Ranking minibinder substitutions against a bacterial DUF433 protein

The chemical problem at this site on a bacterial DUF433 domain-containing protein was its mixed surface. Aromatic and aliphatic side chains sat near charged groups and exposed backbone, so a binder had to cover greasy patches while compensating polar atoms for the water it displaced.

The target sequence was: MTQSQLEQQLLSLTPVEKAQAIQILTQTLQNETSGITKTPGVCGGAACIANTRIPVWVLVGYRRLKISDAELLKCYPTLTAIDLVNAWAYAAAYGEEIEQAIRDNEQG

The starting design, a helical minibinder of 89 residues, was: MTDEELEALYEKLIEEVKNASVEELEELYKKYRAELRELAKTYDVKPSKKLLLMARNLKLYAQYRKSGFSVEEAMEILNAHSKVYMKVQ

All structures and binding changes came from a computed assessment of each variant's interface, not from measurement. Each round made substitutions in the parent, meaning the best binder so far.

With p.Arg56Pro/p.Lys83Met in round 1, predicted affinity fell sharply. Binder Arg56, in helix 3, had lain against target Trp57, Tyr62 and Asn105 and hydrogen-bonded to Tyr62, while binder Lys83 had touched target Cys75. No reliable complex emerged. Proline probably disturbed the helix, although the substitutions were not separated.

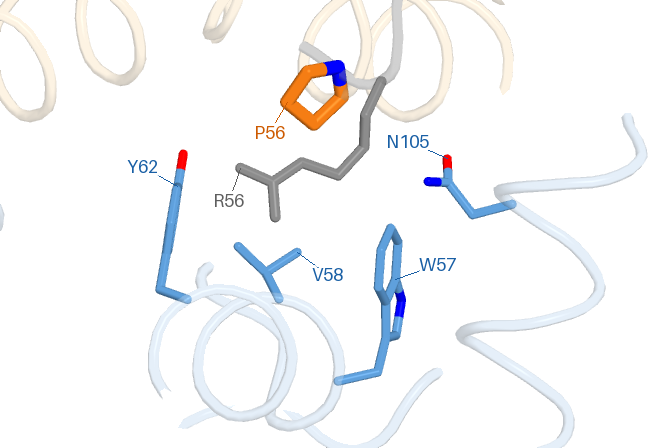
Binder p.Arg56Pro beside target Trp57, Tyr62 and Asn105, with the old side chain gray, the new one orange and target residues blue. In every panel, a dashed line is a polar contact in that particular model; the text counts only contacts that most of the models share.

In round 2, the computed binding call for p.Arg33Met/p.Ser67Asn was a large loss. Binder Arg33, in helix 2, had rested on the target's terminal Gly108, and binder Ser67 had hydrogen-bonded to the backbone of target Gly41. The variant's placement was uncertain, and either change could have been responsible.

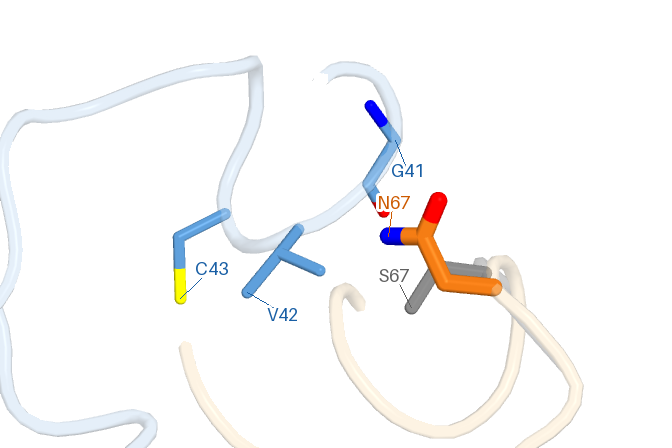
Binder p.Ser67Asn overlaid on the parent's pose, near target Gly41, Val42 and Cys43.

Round 3's p.Arg37Gln/p.Arg56Asp variant was predicted to associate far less readily than the parent. Besides replacing binder Arg56, it removed the helix 2 arginine that had hydrogen-bonded to the backbone of target Asn105 and Glu106. Shorter side chains plausibly could not reach those partners, but no dependable pose showed this.

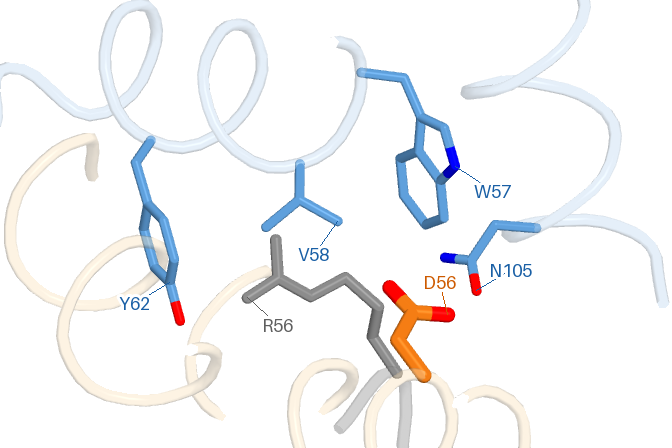
Binder p.Arg56Asp overlaid on the parent's pose, near target Trp57, Tyr62 and Asn105.

The modelled effect of p.Lys59Tyr in round 4 was neutral, so the parent stayed. The helix 3 lysine had hydrogen-bonded to the backbone of target Gly108, whereas tyrosine only grazed target Asn105. Binder Ser67 also lost its bond to target Gly41, suggesting that neither bond was essential here.

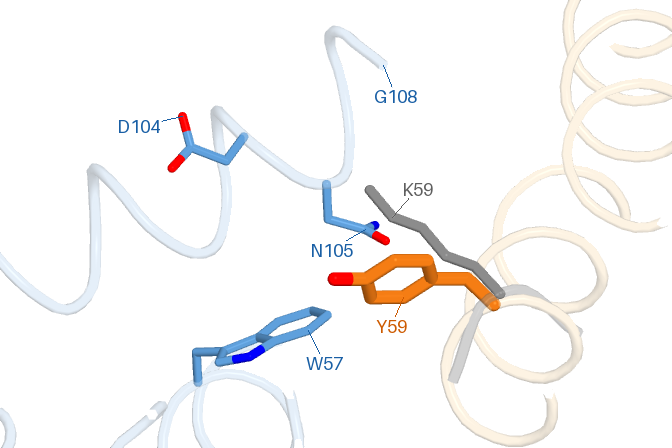
Binder p.Lys59Tyr with target Trp57, Asp104, Asn105 and Gly108.

With p.Arg56Trp alone in round 5, expected affinity fell, and the binder could not be placed confidently. A rigid ring apparently could not replace arginine's combination of flexible packing and a hydrogen bond to target Tyr62.

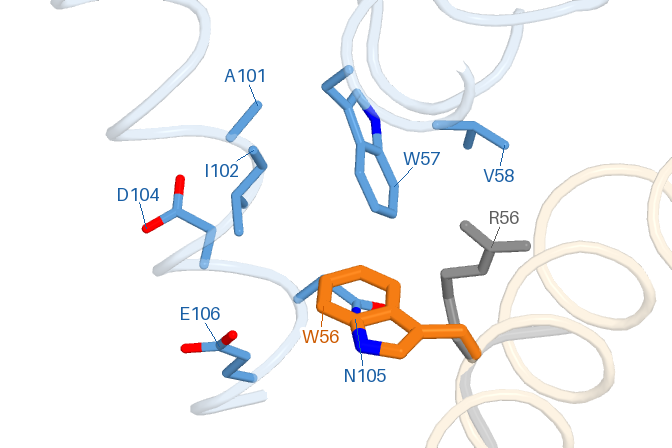
Binder p.Arg56Trp overlaid on the parent's pose, near target Trp57, Val58 and Asn105.

The prediction for p.Val71Glu in round 6 was a loss of binding. This helix 4 valine had made no consistent target contact, and the variant had no trustworthy pose, so contacts did not explain the result.

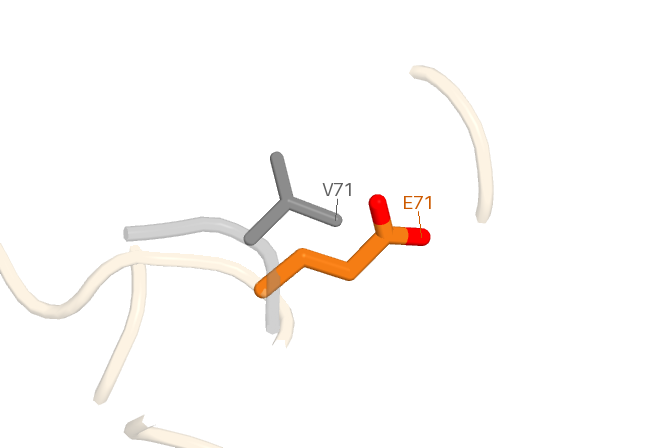
Binder p.Val71Glu overlaid on the parent's pose, with no target residue close enough to draw.

In round 7, p.Val84Ser was predicted to make the binder associate less readily. The helix 4 valine had nestled among target Tyr62, Ile67, Leu72, Cys75 and Tyr76. A small polar hydroxyl probably suited that hydrophobic pocket poorly, though the new geometry remained unresolved.

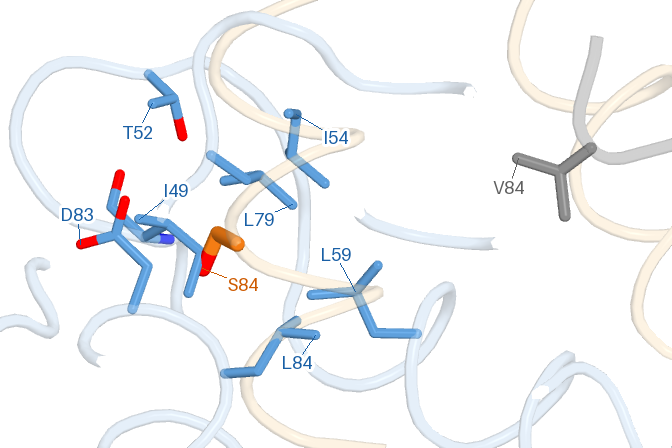
Binder p.Val84Ser overlaid on the parent's pose, with target residues including Ile49, Ile54 and Leu79.

The effect of p.Ser67Glu on predicted binding in round 8 was positive. Where serine had bonded to target Gly41, this helix 3 glutamate lay along target Gly41, Val42 and Cys43 and hydrogen-bonded to the backbone of Cys43 and Gly44. Binder Gln63 also gained a bond to the target Cys43 backbone. A carboxylate accepts hydrogen bonds well from loop amides, which likely explained the gain. This variant became the parent.

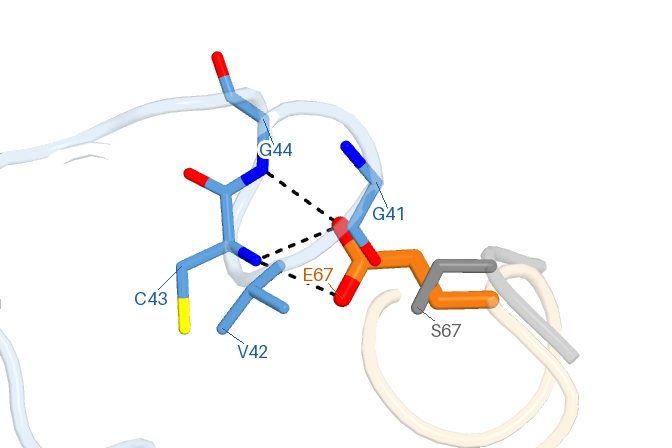
Binder p.Ser67Glu with target Gly41, Val42, Cys43 and Gly44.

With p.Lys18Arg/p.Val84Ala in round 9, computed affinity stayed about level, and neither was kept. Binder position 18, in helix 1, made no stable contact either way. Alanine retained only target Tyr62 and Cys75 from valine's pocket, and some contacts elsewhere lapsed. A new hydrogen bond from binder Asn57 to target Tyr62 may have compensated.

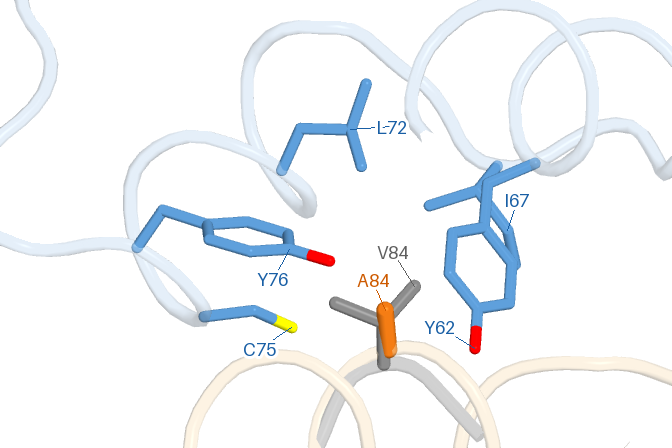
Binder p.Val84Ala with target Tyr62, Ile67, Leu72, Cys75 and Tyr76.

Round 10's computed call for p.Ala80Val/p.Val84Met was a loss. Binder Ala80 had sat against target Tyr76, beside the pocket holding binder Val84. Enlarging both may have crowded helix 4 away, but there was no convincing pose to check.

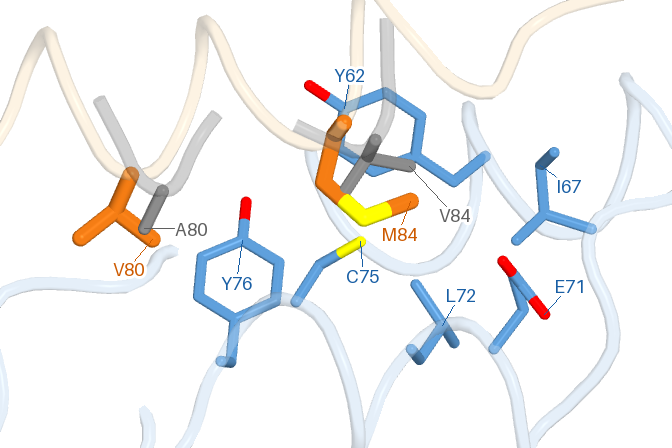
Binder p.Ala80Val/p.Val84Met with target Tyr62, Leu72, Cys75 and Tyr76.

The p.Arg33Ser/p.Val84Leu variant of round 11 was expected to associate far less readily. It shortened the side chain touching target Gly108 and lengthened the one in the hydrophobic pocket. Crowding was again plausible, though paired changes and an uncertain placement left the cause open.

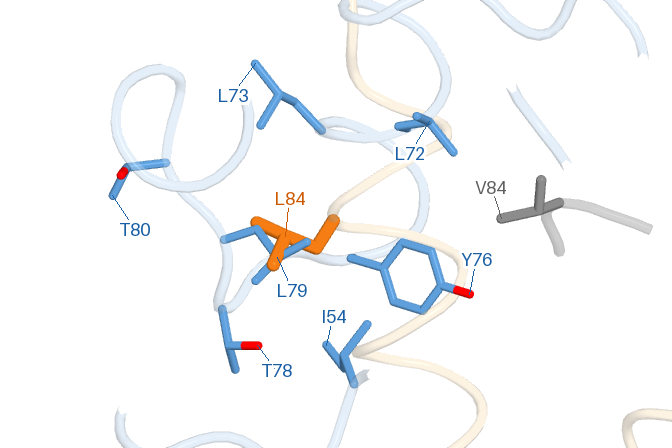
Binder p.Val84Leu overlaid on the parent's pose, near target Ile54, Leu72 and Tyr76.

In round 12, the modelled effect of p.Lys59Leu was strongly negative, leaving no reliable complex. In this parent the lysine had only brushed target Asp104, Asn105 and Gly108, so contacts hardly explained the drop. Since tyrosine had been tolerated earlier, a polar tip may have mattered more than charge.

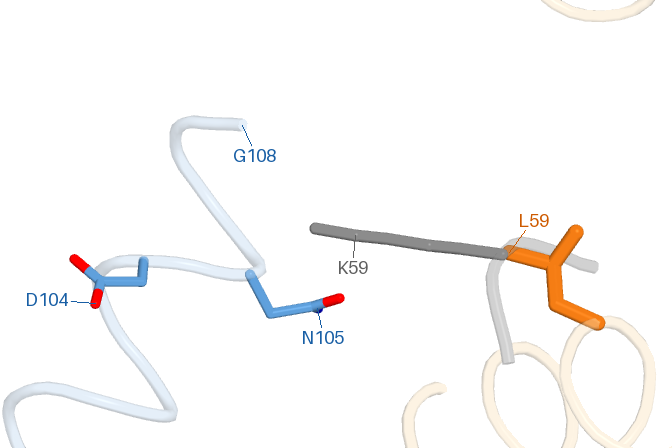
Binder p.Lys59Leu overlaid on the parent's pose, near target Asp104, Asn105 and Gly108.

With p.Lys49Ile in round 13, predicted affinity held about steady, and the parent was retained. Both side chains leaned from helix 3 onto target Leu65, suggesting that lysine's hydrocarbon stem already supplied enough packing.

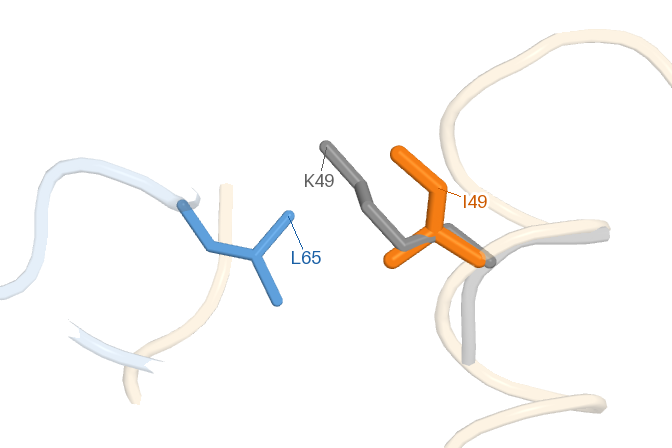
Binder p.Lys49Ile with target Leu65.

The computed call for p.Arg33Tyr/p.Ile77Tyr in round 14 was a gain. Binder Tyr33 kept the contact with target Gly108 and added a hydrogen bond to the target Asn105 backbone. In helix 4, isoleucine had simply rested on target Arg53, whereas tyrosine also bonded to its backbone and reached target Ile54. Binder Glu67 gained a salt bridge to that same arginine, though some other contacts disappeared. Rings carrying hydroxyls plausibly suited these stretches of accessible backbone. Neither substitution could be credited alone, and both were carried forward.

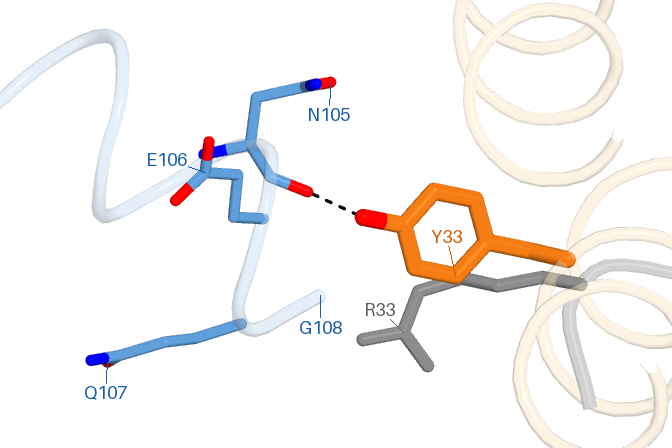
Binder p.Arg33Tyr with target Asn105, Glu106, Gln107 and Gly108.

Round 15's p.Tyr77Trp variant was predicted to associate far less readily than its parent. Tryptophan still covered target Arg53 and Ile54 but lost the backbone hydrogen bond. Gains elsewhere, including a salt bridge from binder Lys87 to target Glu71, did not compensate, which pointed to the tyrosine hydroxyl or the smaller ring's fit.

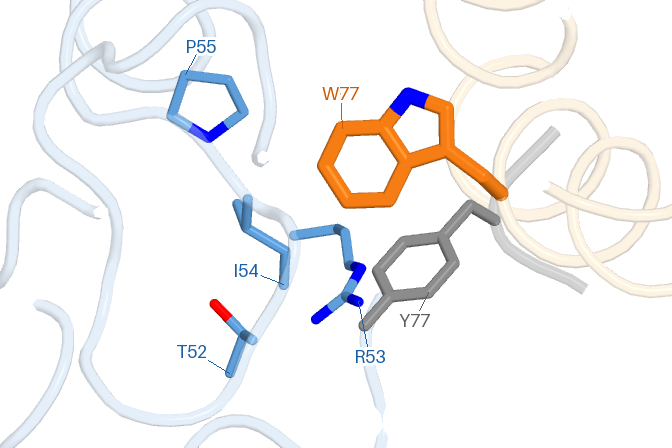
Binder p.Tyr77Trp with target Thr52, Arg53, Ile54 and Pro55.

The expected effect of p.Arg56Pro/p.Asn57Asp in round 16 was severely negative. Binder Asn57 had only skimmed target Tyr62, so losing the neighbouring arginine's contacts and straining helix 3 with proline seemed the likelier cause. No credible pose was available to confirm it.

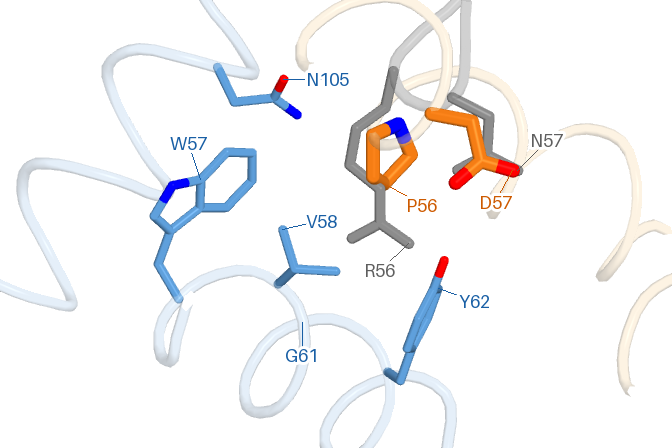
Binder p.Arg56Pro/p.Asn57Asp with target Trp57, Val58, Tyr62 and Asn105.

With p.Tyr29Arg in round 17, predicted affinity rose. The helix 2 tyrosine had lacked a lasting target contact, but arginine hydrogen-bonded to the backbone of target Gly108. Binder His81 also gained a bond to target Tyr62. A long, positive donor probably suited the exposed oxygens at the target's chain end, and this variant became the parent.

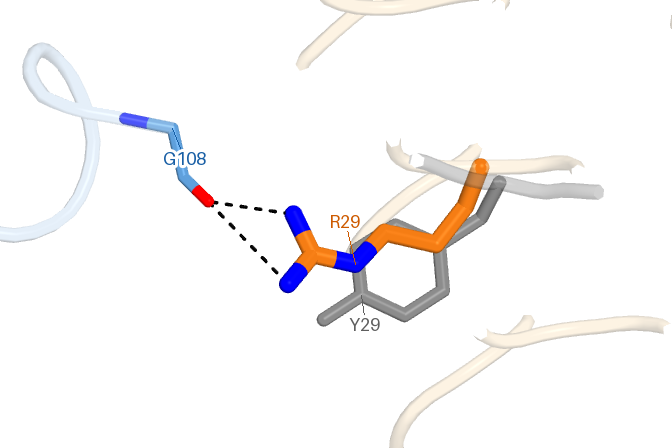
Binder p.Tyr29Arg with target Gly108.

In round 18, the modelled call for p.Tyr64Phe was a large loss. The helix 3 tyrosine had pressed against target Arg53 and hydrogen-bonded to its backbone. Phenylalanine touched target Cys43 instead, and binder Glu67 lost its salt bridge, suggesting that the hydroxyl had helped organize this whole corner.

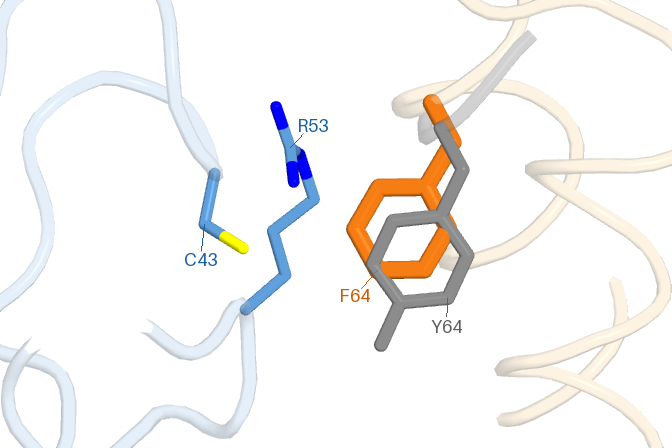
Binder p.Tyr64Phe with target Cys43 and Arg53.

The p.Tyr33Arg/p.Tyr85Met variant of round 19 was predicted to associate more readily and was kept. Binder Tyr33 had by then bonded to the backbone of target Asn105 and Glu106, while the restored arginine bonded to Glu106 and still touched Gly108. In helix 4, Tyr85 had made no regular contact, but Met85 bonded through its own backbone to target Tyr62. Binder Val88 gained packing against target Tyr62 and Leu65, although some hydrogen bonds elsewhere were lost. The helix may have seated better, but neither change was tested alone.

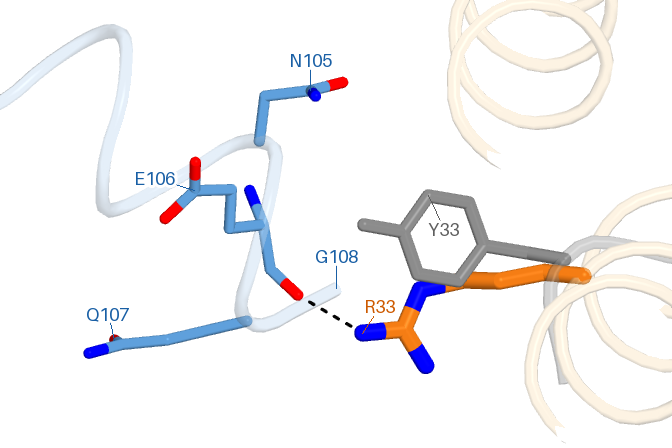
Binder p.Tyr33Arg with target Asn105, Glu106, Gln107 and Gly108.

That variant was the best overall, with a confidently predicted interface that ranked far above the start. It differed from the start by p.Tyr29Arg/p.Ser67Glu/p.Ile77Tyr/p.Tyr85Met, and its sequence was: MTDEELEALYEKLIEEVKNASVEELEELRKKYRAELRELAKTYDVKPSKKLLLMARNLKLYAQYRKEGFSVEEAMEYLNAHSKVMMKVQ

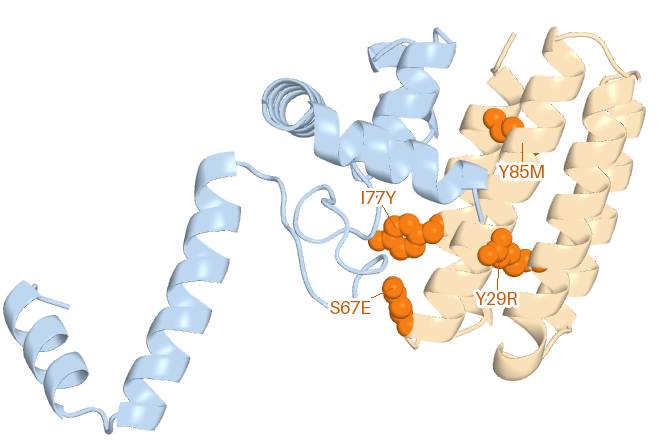
The whole final complex, with the target pale blue, the binder pale orange and side chains that differ from the start as orange spheres.

Taken together, the predictions favored compact hydrophobic packing surrounded by hydrogen bonds to the target's backbone. Binder position 84 suited a small nonpolar residue, valine or possibly alanine, while binder Arg56 lay across target Trp57, Tyr62 and Asn105. Binder Glu67 engaged the loop around target Cys43 and paired with target Arg53, whose backbone was held by binder Tyr64 and Tyr77. Binder Arg29 and Arg33 met the target's chain end, and position 49 accepted lysine or isoleucine.

The predictions argued against replacing binder Arg56, removing the hydroxyl at 64, or placing tryptophan at 77, leucine at 59, glutamate at 71 or serine at 84. Larger residues at 84 also looked risky, though that evidence came only from paired substitutions.